Biochemist: The target is a Fic-like C-terminal domain-containing protein from Gammaproteobacteria: MTFPSSQVVTPQVTPQVTPQVGELVKVLDKEMNRQEMQDKLNLSDREHFRLNYLKPALDLELVEMTIPDKPNSSLQKYRLTVLGKQLRSKL

The starting nanobody, numbered sequentially along its chain, is: QVQLVETGGGLVQPGGSLRLSCTASGFTIIFYLLTWYRQAPGKQRELVAVILVEYGVTNYTDSVRGRFTISRDNTKNMVYLQMNSLKPEDTAVYYCNVKGNESWGQGTQVTVSS

Here is the predicted structure of the unmutated complex.
Amino acid sequence: MTFPSSQVVTPQVTPQVTPQVGELVKVLDKEMNRQEMQDKLNLSDREHFRLNYLKPALDLELVEMTIPDKPNSSLQKYRLTVLGKQLRSKL
Amino acid sequence: QVQLVETGGGLVQPGGSLRLSCTASGFTIIFYLLTWYRQAPGKQRELVAVILVEYGVTNYTDSVRGRFTISRDNTKNMVYLQMNSLKPEDTAVYYCNVKGNESWGQGTQVTVSS
């Protein structure tokens, strides 16, 4: 696994398309809640999923919330953005 | 030193074209989500176009879709914004930035006027 941190001179860590982010983009073929995504990826640890899959994908604007005004809603689902769909077609 | 420099702005007539350049130094741009923004006088800075540089995947705000094209040249560590069919409402200072960077360059002025 290659990360850009060894080649980047910035004041802060920036998100990157890791293999983990790529796997989320590949499985997200419809709107899914958090548990559905974790099930598709065979991941049981919610915090691991959030930090290594979901948050980077959201920060890269590859994934978006369906209810952005209520980020903690129990009805929240996620889907690929236009960028995310384009990336999926190239993976 | 991390830096993004915008160039290529100018004065053009409606219907004209310009190509803006975003040059990165101190880091490798290919690994980033890069966005062009613009700020017209008296308005908030708004998103224009975005590119995930490594993969060349792009998106645009509705008002420029079909007229503007974002592209890159990874050998020069640069991203471009080709602006065609320019309108007076495209007049603004244009900035580029990468996701996660809070410093802004000076931008480049685009003025569309008869």

Structural biologist: All structures and changes in binding here are computed, not measured.

Biochemist: True or false: F31->P + N101->T changes predicted binding very little.

Structural biologist: False; it improves. The pose shifts, and in CDR1, P31 rests against target Q16, which F31 only grazed. Binder Y32 gains contact with Q16 too, while position 101 in CDR3 stays peripheral. Proline may steady the loop, but this pair cannot apportion credit. Both mutations enter the running best.

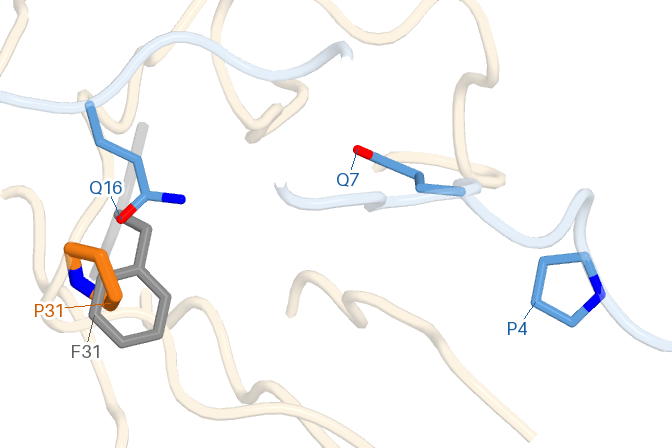
F31->P near target P4, Q7 and Q16, with the old side chain gray, the new one orange and target residues blue. Here and below, any dashes link polar atoms that lie close in one sampled model; some don't hold up in repeat predictions, and the text doesn't count them.

Biochemist: Judge L52->Y + K99->V: does predicted binding drop?

Structural biologist: Yes, steeply, and no reliable pose emerges. In CDR2, L52 lay against target V17 and L87, where tyrosine may be too bulky. In CDR3, K99 formed a salt bridge with target E61, which valine cannot make. Either mutation could be responsible.

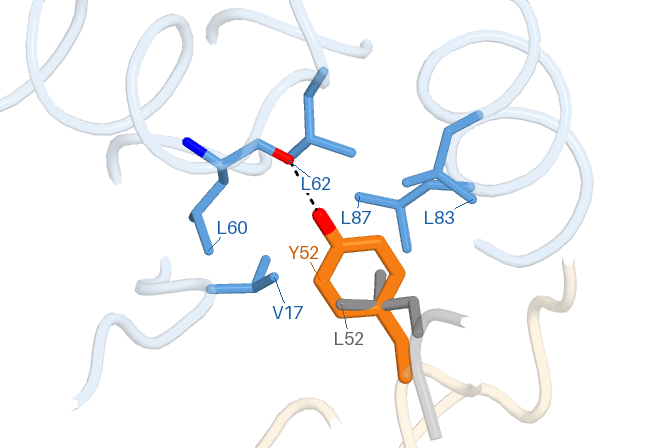
L52->Y with target V17, L60, L62, L83 and L87.

Biochemist: Does Y32->R leave predicted affinity intact?

Structural biologist: No, it falls sharply. Arginine still touches target T14 and Q16, but the pose shifts, separating binder P31 from target Q16 and binder V50 from target L83. A flexible, charged chain seems a poor substitute for the flat ring.

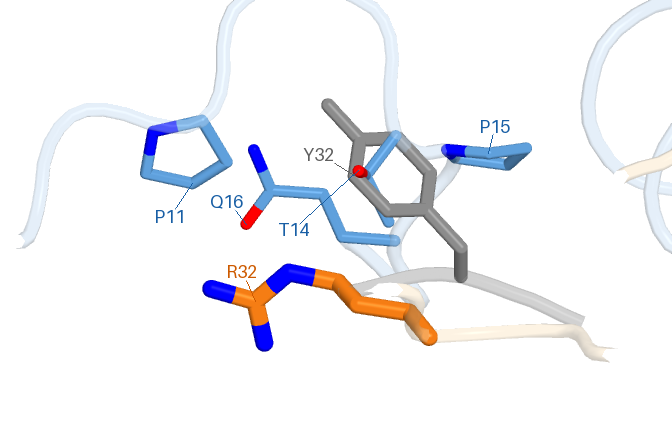
Y32->R near target P11, T14, P15 and Q16, with the old binder laid onto the new pose.

Biochemist: Tell me if Y32->E compromises binding.

Structural biologist: Yes, in the prediction it does. Glutamate keeps target Q16 but trades T14 for L60, and binder P31 again loses its contact as the pose moves. With both charges faring worse, this uncharged target loop probably prefers the aromatic ring.

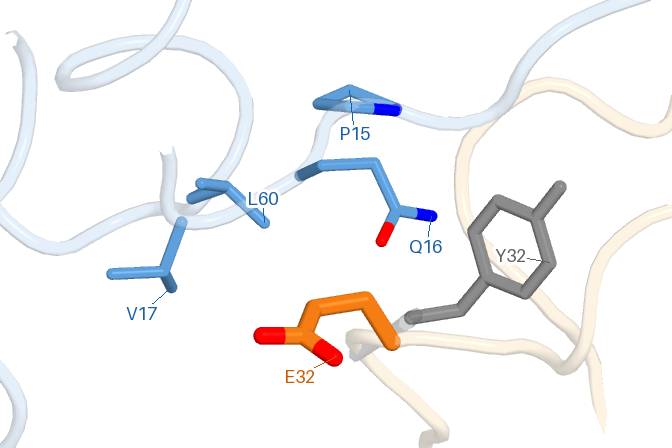
Y32->E near target P15, Q16, V17 and L60, with the old binder laid onto the new pose.

Biochemist: I only have budget for variants that improve binding. Does P31->R + Y32->R qualify?

Structural biologist: It doesn't; predicted binding goes far down. R31 keeps proline's contact with target Q16, but R32 merely brushes P11, T14 and Q16 in a shifted pose. Y32->R was very costly alone, so this says little about position 31.

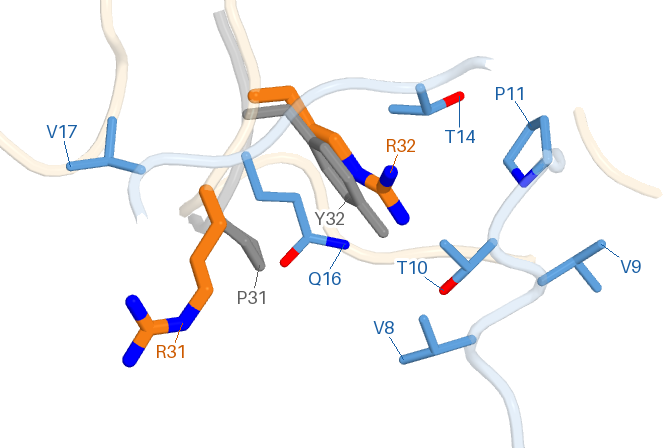
P31->R + Y32->R beside the target stretch that includes P11, T14 and Q16.

Biochemist: Should V50->P + Y55->I go into the affinity-maturation round?

Structural biologist: No; it is predicted to undermine binding badly. Both sit in CDR2. Proline gives up valine's contact with target L83, and isoleucine reaches only L87, where tyrosine spanned V17, L87 and L91. The pose shifts too. Thinner coverage of this hydrophobic face may explain it, though neither mutation is isolated.

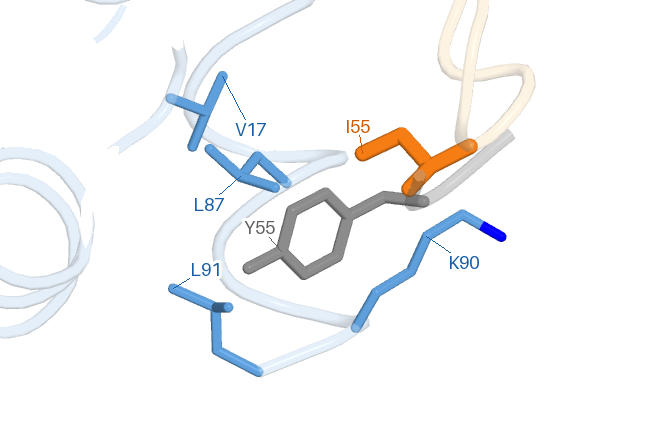
Y55->I with target V17, L87, K90 and L91.

Biochemist: True or false: K99->R makes little difference to predicted binding.

Structural biologist: False; it improves. Arginine keeps the salt bridge to target E61 while dropping lysine's contact with target D59. Its broad guanidinium group may pair better with the carboxylate, though no added contact explains the gain. R99 joins the running best.

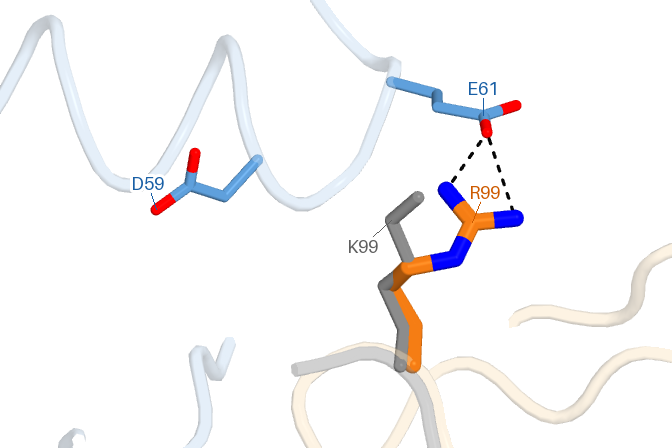
K99->R with target D59 and E61.

Biochemist: Judge the reversion T101->N: does binding drop?

Structural biologist: Yes, the prediction says it drops. Threonine grazes target V8 and T14, and asparagine grazes Q7, V8 and V9. Binder N59 also loses target V82. Such faint contacts explain little, but the result suggests threonine contributed to the first variant's gain.

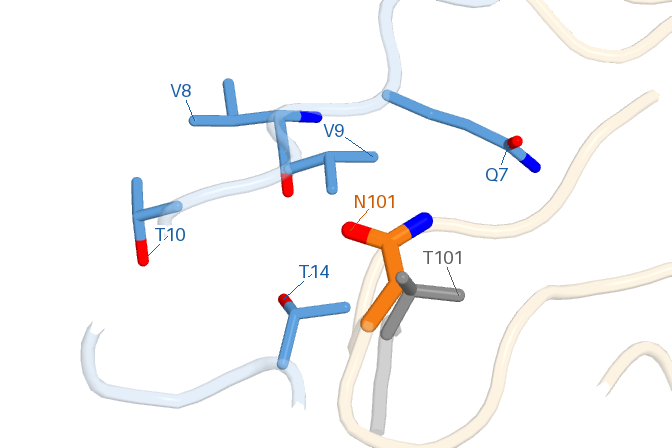
T101->N with target Q7, V8, V9, T10 and T14.

Biochemist: With R99 in place, does Y32->R leave affinity intact?

Structural biologist: No, predicted affinity plunges. Tyrosine lay against target T14 and Q16, and with arginine the model finds no dependable pose. The change at binder position 99 apparently cannot compensate for losing that ring.

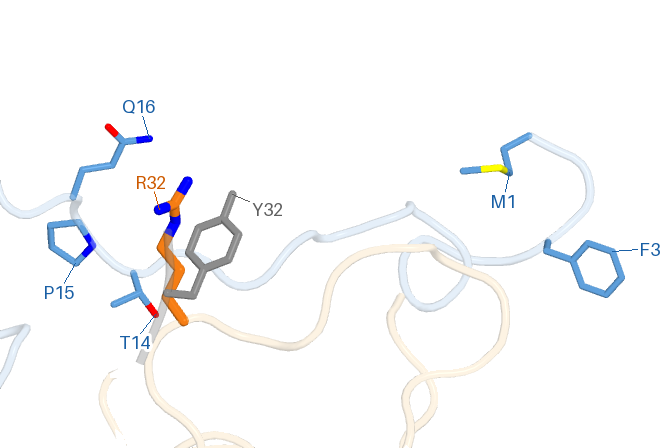
Y32->R with target M1, F3, T14, P15 and Q16.

Biochemist: Tell me if S103->M compromises binding.

Structural biologist: Yes, modelled binding weakens. Neither side chain at this CDR3 position holds a lasting contact with the target, and framework V2 actually gains one with target P11. The contacts don't account for the loss.

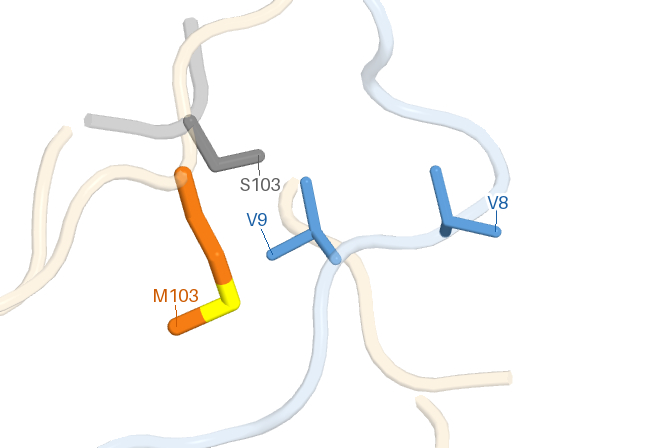
S103->M near target V8 and V9.

Biochemist: Does L33->G earn a place in my budget?

Structural biologist: It doesn't; predicted binding goes down. This CDR1 leucine sits against target L60, which glycine hardly reaches. New contacts elsewhere, including a backbone hydrogen bond from binder P31 to target V17, don't make up for it. Losing the hydrophobic pairing, or loosening the loop, is the likely cost.

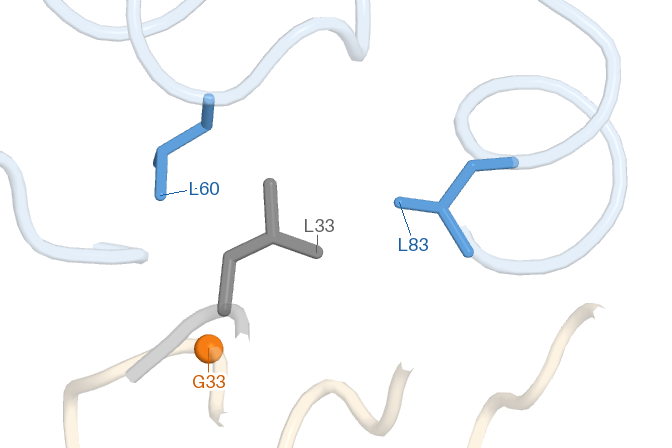
L33->G with target L60 and L83.

Biochemist: Should F27->T + S103->F go forward to maturation?

Structural biologist: Optional; predicted binding is about the same. The pose shifts, but neither CDR1 position 27 nor CDR3 position 103 engages the target consistently before or after. The running best keeps F27 and S103.

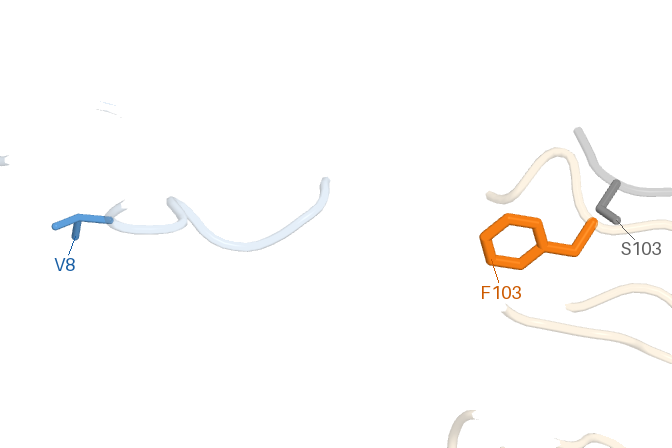
S103->F near target V8.

Biochemist: True or false: G100->D hardly changes predicted binding.

Structural biologist: False; it deteriorates. This CDR3 glycine lightly touches target P15, whereas aspartate finds no regular partner and the pose moves. The loop may need glycine's small size or backbone freedom.

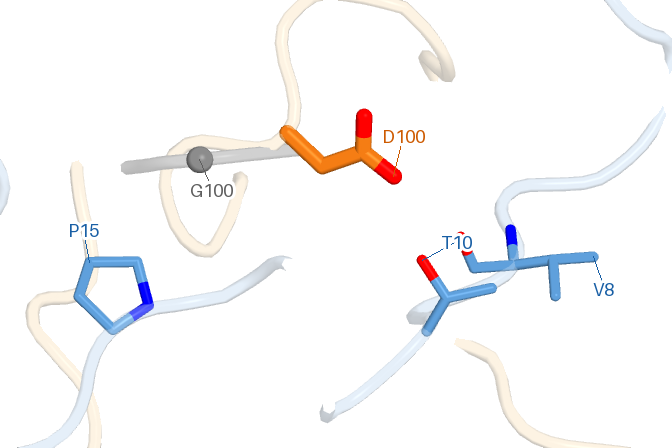
G100->D with target V8, T10 and P15.

Biochemist: Judge R99->H: does binding drop?

Structural biologist: Yes, it is predicted to drop. Histidine hydrogen-bonds to target E61 and the backbone of D59, but the salt bridge is gone, as is binder T58's backbone hydrogen bond with target Q86. A shorter, mostly neutral side chain seems unable to replace the charge pair.

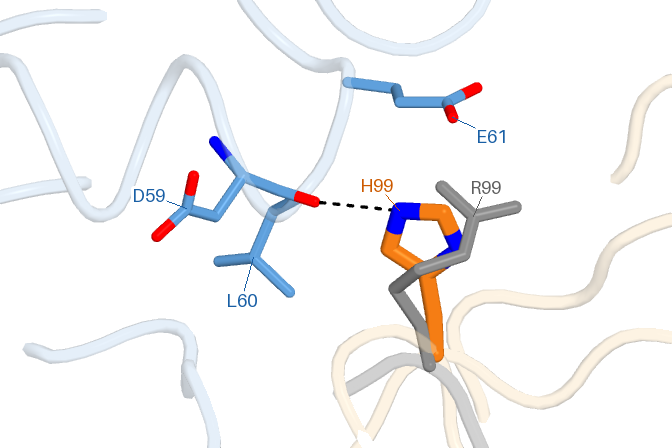
R99->H with target D59, L60 and E61.

Biochemist: Does L52->N preserve affinity?

Structural biologist: No, predicted affinity falls a long way, with no convincing pose. Asparagine is close to leucine in size, but its polar amide probably suits the greasy surface of target V17 and L87 poorly.

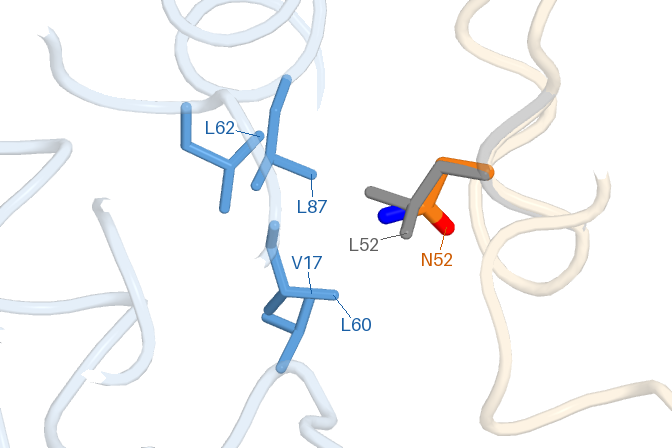
L52->N near target V17, L60, L62 and L87, with the variant laid onto the earlier design's pose.

Biochemist: Tell me if L52->V compromises binding.

Structural biologist: It doesn't; it greatly strengthens predicted binding. Valine contacts target L83 instead of V17 and L87, and binder V57 moves from L83 onto L87. In CDR1, P31 gains a backbone-to-backbone hydrogen bond with target V17, and Y32 gains a hydrogen bond to Q16. A smaller side chain that is still hydrophobic may let both loops settle closer. V52 joins the running best.

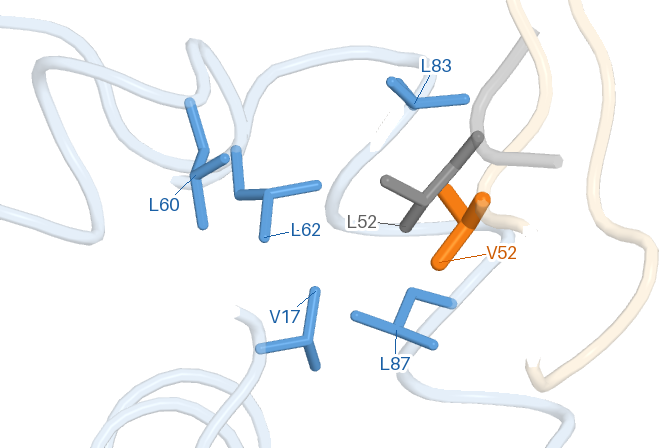
L52->V with target V17, L60, L62, L83 and L87.

Biochemist: Does F27->L qualify for the budget?

Structural biologist: It doesn't; predicted binding goes far down. In the running best, F27 now lies against target V9. Leucine loses that contact, the pose shifts, and binder V2, Y32 and V98 all let go of V9 too. The ring seems to hold together a cluster that was not yet formed when threonine was tolerated here alongside S103->F.

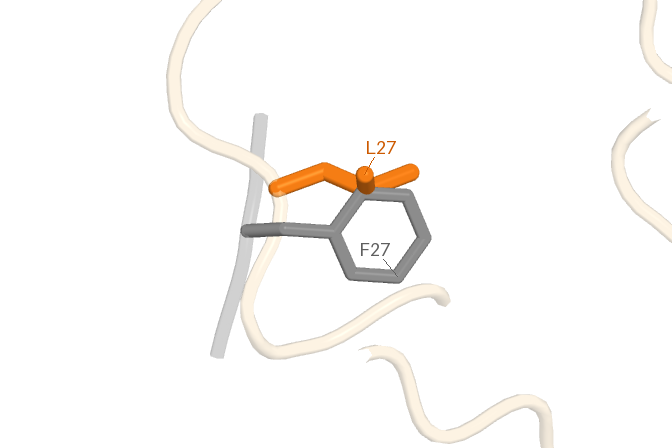
F27->L with the old binder laid onto the new pose and no target residue close enough to draw.

Biochemist: Should R99->E go into the maturation round?

Structural biologist: No; it is expected to undermine binding severely. Arginine makes a salt bridge with target E61 and hydrogen-bonds to the backbone of L60. Glutamate loses both and puts a negative charge beside E61, which probably repels it. Binder Y32 also loses its hydrogen bond to target Q16.

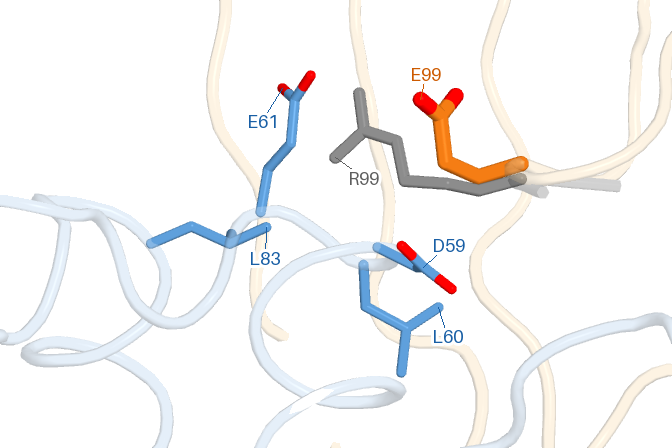
R99->E with target D59, L60, E61 and L83.

Biochemist: Which design is best overall?

Structural biologist: The one carrying F31->P + L52->V + K99->R + N101->T. It is predicted to bind far better than the starting nanobody, with a confidently modelled interface: QVQLVETGGGLVQPGGSLRLSCTASGFTIIPYLLTWYRQAPGKQRELVAVIVVEYGVTNYTDSVRGRFTISRDNTKNMVYLQMNSLKPEDTAVYYCNVRGTESWGQGTQVTVSS

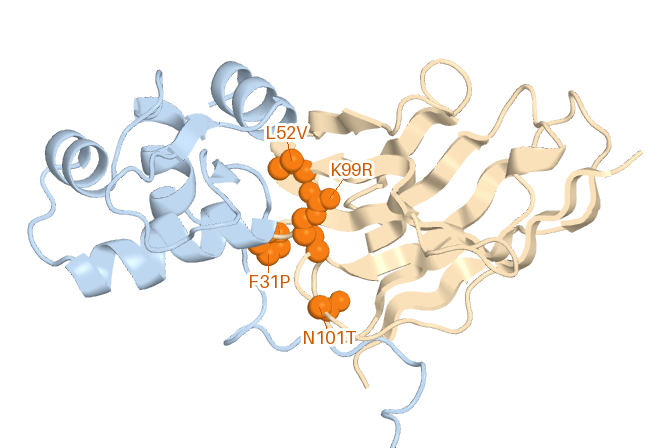
The whole final complex, with the target pale blue, the binder pale orange and side chains that differ from the start as orange spheres.

Biochemist: What does this target want from a binder?

Structural biologist: The predictions favor gripping it in three places. Along the target's N-terminal stretch, they favor aromatic rings at binder positions 27 and 32, which gather around target V9, with Y32 also reaching T14 and Q16. Binder P31 meets target Q16 and the V17 backbone, while binder N97, T101 and the S103 backbone hydrogen-bond to target Q7.

On the target helix bearing L83 and L87, they favor hydrophobic cover from CDR2, especially a compact valine at 52. Binder V50, Y55 and V57 complete that cover, though none was changed alone.

At target L60 and E61, they favor leucine at binder position 33 and a positive charge at 99, preferably arginine.

They disfavor a charge at binder position 32, a polar residue at 52, histidine or especially an acid at 99, glycine at 33, aspartate at 100, asparagine at 101 and methionine at 103. Once the cluster around target V9 forms, they also argue against giving up the ring at 27.